# A minibinder for a Planctomycetota peptidyl-prolyl cis-trans isomerase

Target isomerase sequence: MNLGLNASRRHLLSLSCLATALLYCTGCSQLMPGPPAPAADADPEFTTTDSGLKYRILRQSDGVKPKPGQHVKVDYEGRLDDGTLFDSSYQKGTSAIFSLDDVVAGWTEGLRYVGEGGMIELEIPSELGYGAAGKPPTIPRDATLHFTVELIRVFPHPR

Starting binder sequence: MKKYYGLMPVDKRNVMYSLSEEKPDLSKYEILGVKEEEYSTVYTLKDKNGQEYLLVELYEDEQ

This is the structural model for those sequences.
């Protein structure tokens, strides 16, 4: 009587079912939505502007570039230097609509470099972000802000 | 045509405030003024406590 073989086979089937269940849960990363990977045409290096803003185009676009005073529709993600996620439209499941007059200064400048349909990475020194005050409790004093921004639409749309 | 709404106090800049499709309940406010622009309408509002607000109504053409 091979009771040991039967117990081994039951344990192996149990472990296989658990491994299969773990593989089916690999989609848990898909429940934590975020920006797509950089495109093949992404800039390899950051550009530093005269203001101290750093940016890198992650997906090029020939679409219209926004100007101060316009509204934009975006998907975006914001992180601190330690990688802490402080804001994300992907997590909220809806794109955001901002006036470029009502965003941090690093956005007002930085989004001028990306076309509609493109994606840009911004590294915003605190002077162009929330400054020495921060935005308690989420943004500390003197924080550098790291954004990835997909520019979905510019309002009003140029003729 | 889609519409988006943003309500903010006039005396406090609300940085990184997203407009939404949910129309605010205007019955809580006295309308002090209306300014029509090419792609938006801006309302100046006052609540029962005397706080003034701007309400931006932004228009999007459907594609």
């Amino acid at each position: 009587m091979n009771l040991g073989l039967n117990a081994s086979r039951r344990h192996l089937l149990s472990l296989s079912c658990l491994a299969t269940a773990l593989l089916y849960c690999t989609g848990c990363s898909q429940l934590m939505p975020g920006p797509p990977a950089p495109a093949a045409d992404a800039d390899p290096e950051f550009t530093t502007t005269d203001s101290g803003l750093k940016y890198r185009i992650l997906r090029q676009s020939d679409g219209v570039k926004p100007k101060p005073g316009q509204h934009v529709k975006v998907d975006y993600e914001g992180r601190l230097d330690d990688g802490t996620l402080f804001d994300s439209s992907y997590q909220k499941g809806t794109s955001a609509i901002f006036s470029l007059d009502d965003v941090v200064a690093g956005w007002t400048e930085g989004l001028r470099y990306v076309g509609e349909g493109g994606m840009i990475e911004l590294e915003i020194p605190s002077e162009l972000g929330y400054g020495a005050a921060g935005k308690p409790p989420t943004i500390p004093r003197d924080a550098t802000l790291h954004f990835t921004v997909e520019l979905i639409r510019v309002f009003p749309h140029p003729r | 045509m889609k519409k988006y709404y943003g309500l903010m106090p006039v005396d406090k800049r609300n940085v990184m405030y997203s407009l939404s499709e949910e129309k605010p309940d205007l019955s809580k406010y006295e309308i002090l003024g209306v300014k029509e622009e090419e792609y938006s309408t801006v309302y100046t509002l006052k609540d029962k406590n005397g706080q003034e607000y701007l309400l931006v109504e932004l228009y999007e053409d459907e594609q």

All structures and binding effects described here were predicted by computation, not measured.

## The binder's central loop and fourth strand

The first mutant, N14Y/S18V/L58S, was expected to be a far weaker binder than the starting design, which remained the template. Binder loop residue S18 had rested on target A96 and F98, while L58, on strand 4, had covered target H71 and F155. Binder N14 had made little contact. The mutant could not be placed reliably, leaving the cause unresolved.

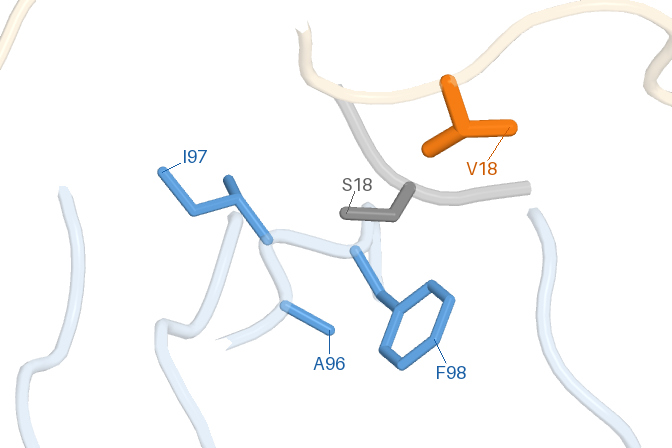
S18V overlaid on the template's pose beside target A96, I97 and F98, with the old side chain gray, the new orange and target residues blue. These views use one predicted model apiece and draw its polar contacts as dashes; the description keeps to bonds found in a majority of the models.

M16I/S18Y/E60F was much less likely to bind, by the model, and had no dependable pose. Besides enlarging binder residue 18, it replaced a methionine nestled among target F98, V103, V104 and W107, and a glutamate salt-bridged to target R153. Any of these changes could have been responsible.

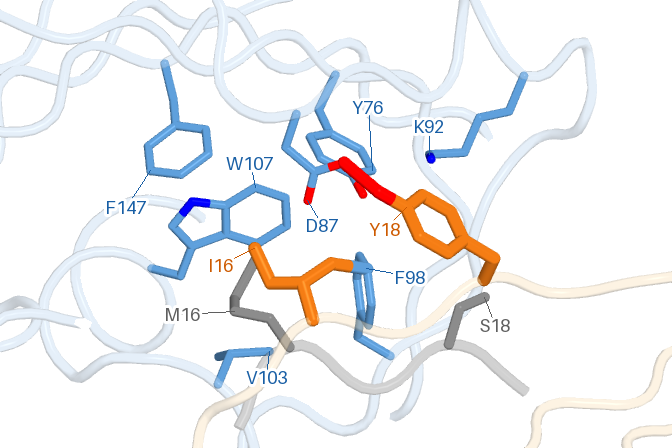
M16I and S18Y with target Y76, F98, V103 and W107.

S18P was expected to be a stronger binder and became the template. Proline kept the packing on target A96 and F98 but gave up serine's hydrogen bond to the target I97 backbone. Binder M8 gained contact with target D102, and binder L58 with target I97, although binder V15 lost target V104. Proline restricts backbone rotation, so it may have held the loop in a suitable shape.

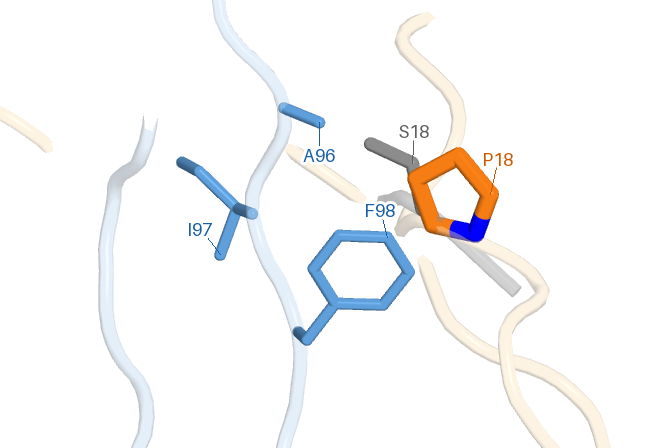
S18P beside target A96, I97 and F98.

## The central loop and the contacts around target P156

V15Y/E37N/Y39I lowered the modelled likelihood of binding. Binder residue 15 exchanged target D102 and V103 for Y130 and K135, while binder I39 still met target P156. The new contacts may not have repaid losses elsewhere, including a salt bridge from binder E60 to target K73.

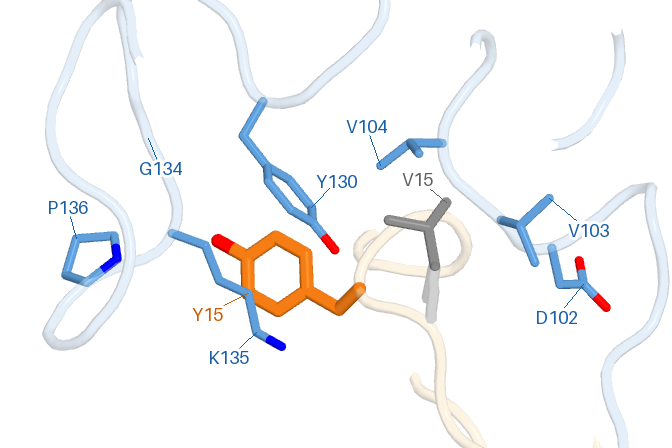
V15Y among target D102, V103, Y130 and K135.

A far weaker binder was expected from E37H/Y39L/L58F. Yet binder F58 kept leucine's partners, and binder L39 added target F155. Only the packing of binder P18 on target A96 disappeared, so the contacts did not explain so large a decline.

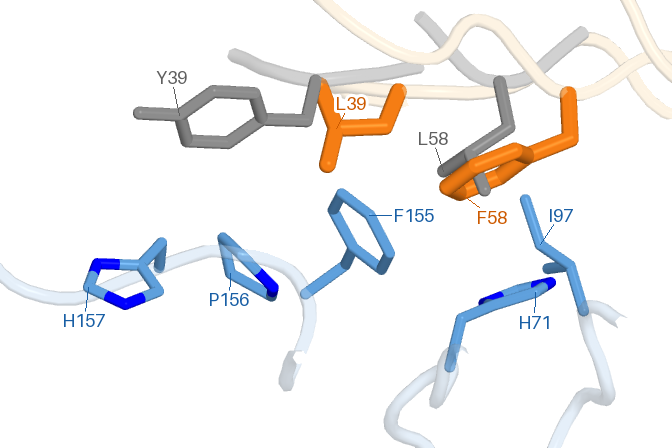
L58F and Y39L with target H71, I97, F155 and P156.

By the model, L19A/E38M/Y59H was much less likely to bind. No reliable complex emerged. Binder L19 had lain against target H71 and I97, whereas the other two positions had made little or no contact. Shortening the leucine was therefore a plausible cause, though not an isolated one.

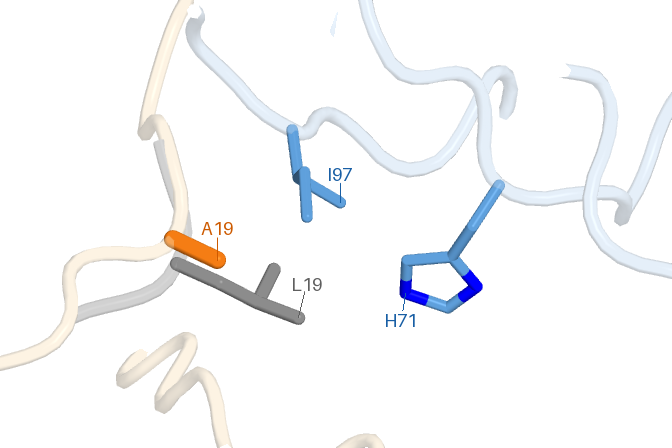
L19A beside target H71 and I97.

## Binder side chains around target I97 and F98

M16Y was expected to be a much weaker binder, and its placement was uncertain. The flexible methionine had occupied the hydrophobic pocket formed by target F98, V103, V104 and W107. A rigid ring tipped with a polar hydroxyl probably suited that space poorly.

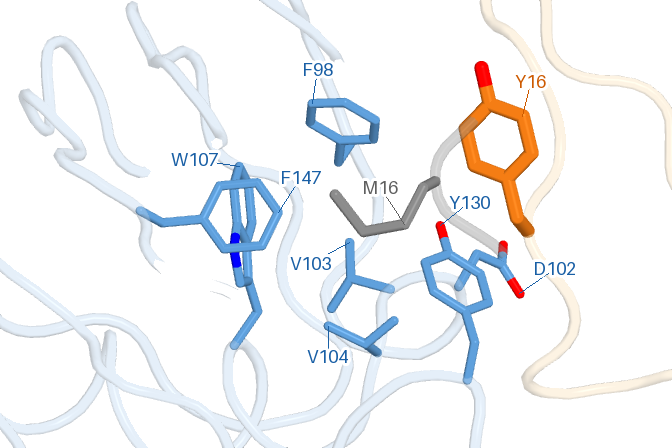
M16Y overlaid on the template's pose among target F98, V103, V104 and W107.

L19Y left the predicted likelihood of binding about the same and was not retained. Tyrosine preserved the packing on target H71 and I97 and the backbone hydrogen bond to I97. It added a hydrogen bond to H71, perhaps offset by binder M16 losing contact with target F98.

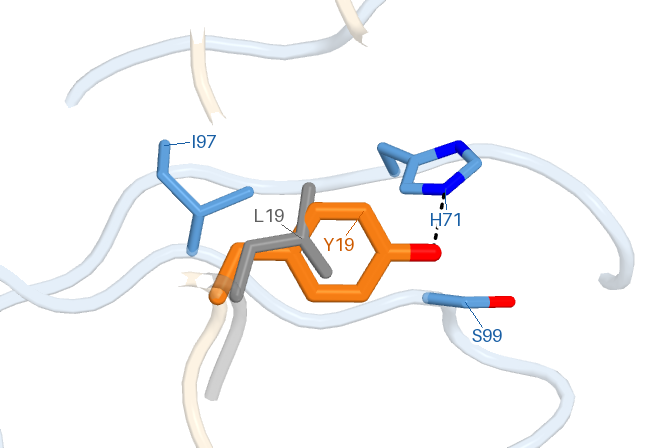
L19Y with target H71, I97 and S99.

With M16F, the expectation was a weaker binder. Phenylalanine kept all of methionine's partners and also reached target Y130, while binder L58 lost target I97. The penalty was smaller than tyrosine's, suggesting that the pocket accommodated a ring awkwardly and a hydroxylated ring still less well.

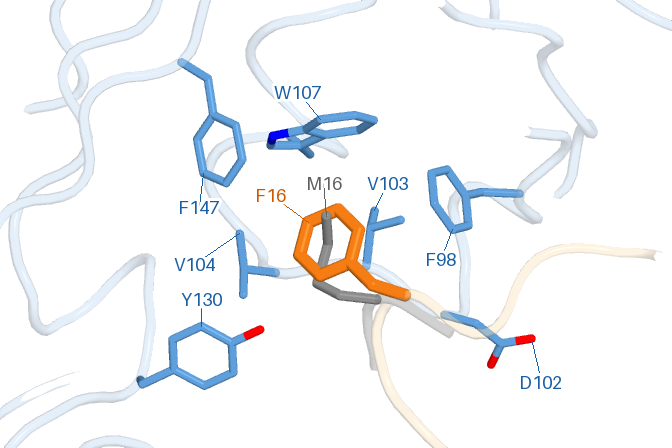
M16F among target F98, V103, V104, W107 and Y130.

## The interface rim and the surface around target H71

E37D was about as likely to bind as the template, by the model, and was set aside. The binder's loop glutamate had no stable partner, and the shorter aspartate, with the same charge, only grazed target R159.

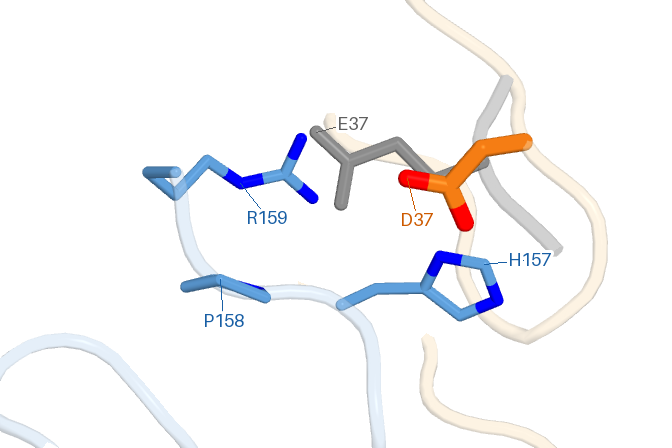
E37D near target H157, P158 and R159.

M8R/V42D/L54Y was expected to be neither stronger nor weaker as a binder, so the template stood. On binder strand 1, R8 replaced packing on target D102 with a salt bridge, and binder V15 regained target V104. The other substitutions made no lasting contact. Pairing charges costs them some hydration, which may have cancelled any gain.

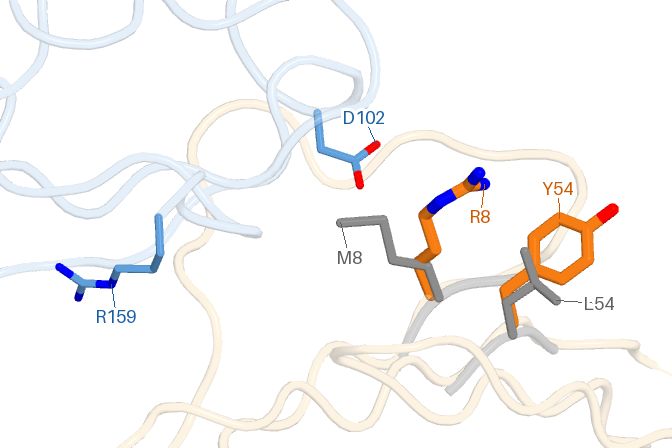
M8R and L54Y with target D102 and R159.

L58E made binding far less likely, by the model, and gave no trustworthy pose. Leucine had covered target H71, I97 and F155. Glutamate probably brought a poorly compensated charge against this largely nonpolar surface.

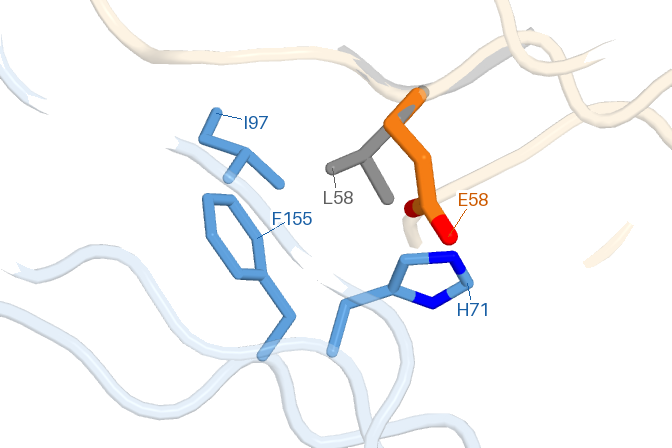
L58E overlaid on the template's pose beside target H71, I97 and F155.

R13K/L19E/E37L was expected to be a far weaker binder and could not be positioned with confidence. Binder R13 had paired with target D102, and lysine conserved its charge. Suspicion fell more on L19E, which made an acid of the side chain facing target H71 and I97, but it was not tested alone.

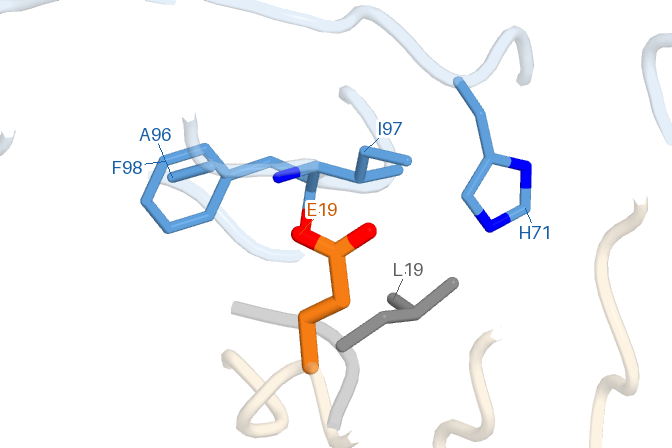
L19E overlaid on the template's pose near target H71 and I97.

## The binder loops facing target V103 and P156

The model rated M8Y/V15E/Y39N much less likely to bind. Binder Y8 still met target D102, and binder N39 lay on target F155 and P156. Binder E15, however, traded packing on target D102 and V103 for a backbone hydrogen bond to K135. Repulsion from the acidic D102 may have contributed.

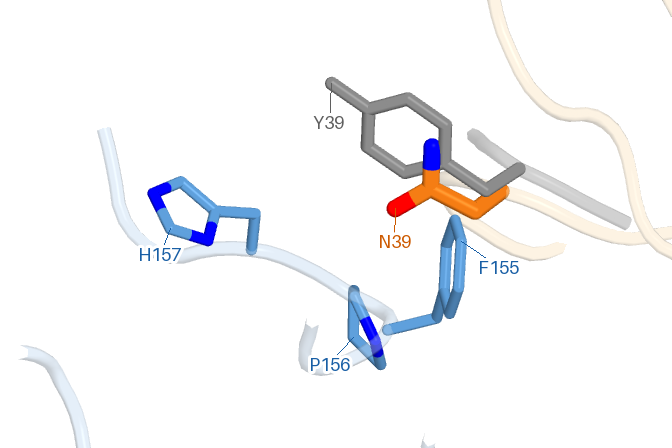
Y39N beside target F155, P156 and H157.

R13K/V15T/Y39W gave what was expected to be a weaker binder. Binder W39 stayed on target P156, but lysine lost the salt bridge to target D102, and the more polar threonine lost valine's packing on D102 and V103. Even conservative substitutions could thus accompany lost contacts.

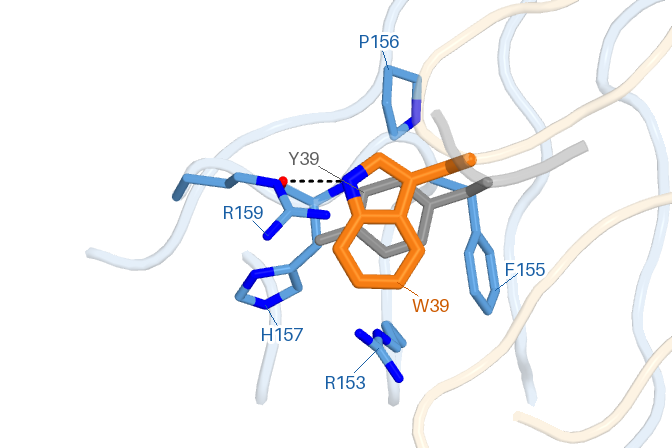
Y39W with target R153, F155 and P156.

Binding was far less likely for V15E/P18I/P24V, by the model. Binder I18 retained target A96 and F98, binder E15 merely brushed target D102, and binder residue 24 had no stable partner. An unfavorable charge or the loss of proline's rigidity could each have mattered.

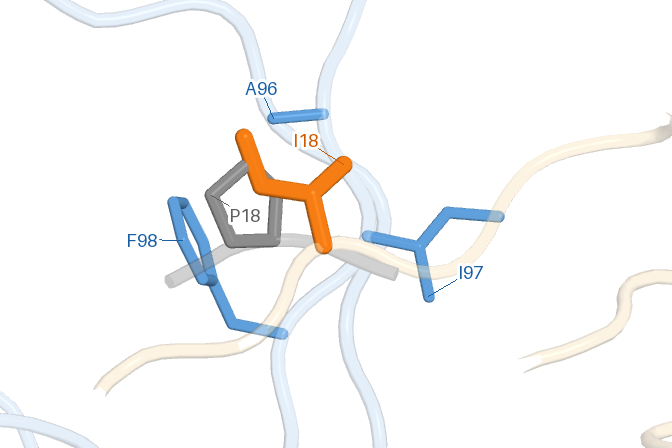
P18I beside target A96, I97 and F98.

M16V/Y17K/P18K was expected to be a much weaker binder, with no credible pose. Valine may have been too short for methionine's pocket, and binder K18 introduced charge where proline had met target A96 and F98. Binder Y17 had made only glancing contacts.

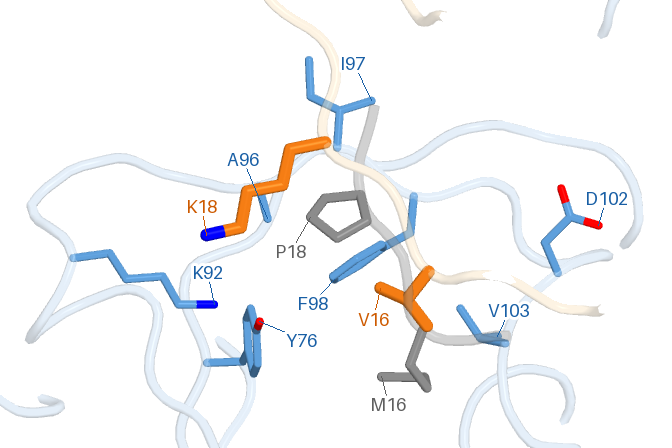
M16V and P18K with target A96, F98, D102 and V103.

N14I/V15I/Y17K was more likely to bind, by the model, and became the template. Binder I15 kept target D102 and V103 and added V104, while binder I14 and K17 only skimmed the surface. Isoleucine's extra carbon plausibly improved the packing, although no mutant separated the three substitutions.

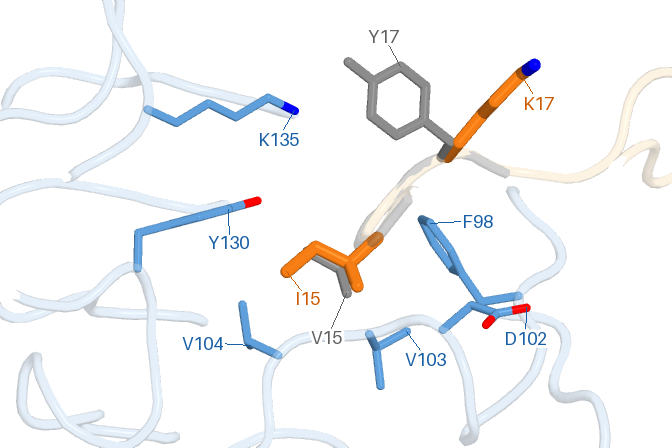
V15I and Y17K with target F98, D102, V103 and V104.

## The interface as a whole

The best design carried N14I/V15I/Y17K/S18P. It had a confidently modelled interface and was expected to be a far stronger binder than the starting design.

Final binder sequence: MKKYYGLMPVDKRIIMKPLSEEKPDLSKYEILGVKEEEYSTVYTLKDKNGQEYLLVELYEDEQ

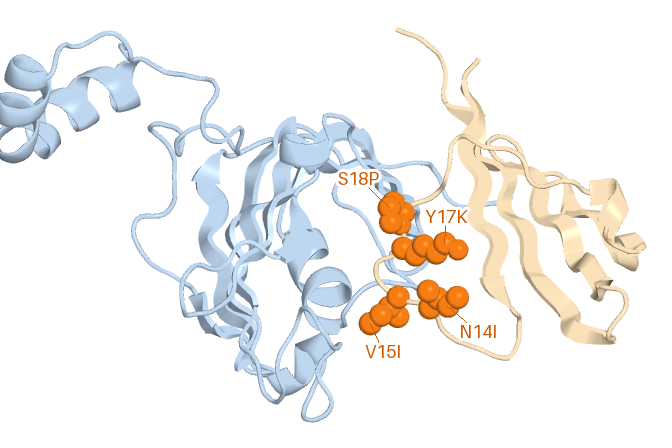
The final complex, with the target pale blue, the binder pale orange and the substituted side chains as orange spheres.

The predictions favored a hydrophobic binder loop held by backbone hydrogen bonds to target I97 and D102. Its preferred residues were methionine at 16, in the pocket by target F98 and W107, and proline at 18, the only substitution that helped alone. Binder position 15 appeared to suit a branched aliphatic residue, and 19 accepted leucine or tyrosine.

Outside that loop, the favored design kept binder L58 on target H71 and F155, binder Y39 on target P156, and binder E60 paired with target K73 and R153, though Y39 and E60 were never varied alone. The predictions argued directly against aromatic rings at binder position 16 and glutamate at 58. Less certainly, from combined substitutions, they argued against isoleucine or valine at 16, polar residues at 15, and small or acidic residues at 19.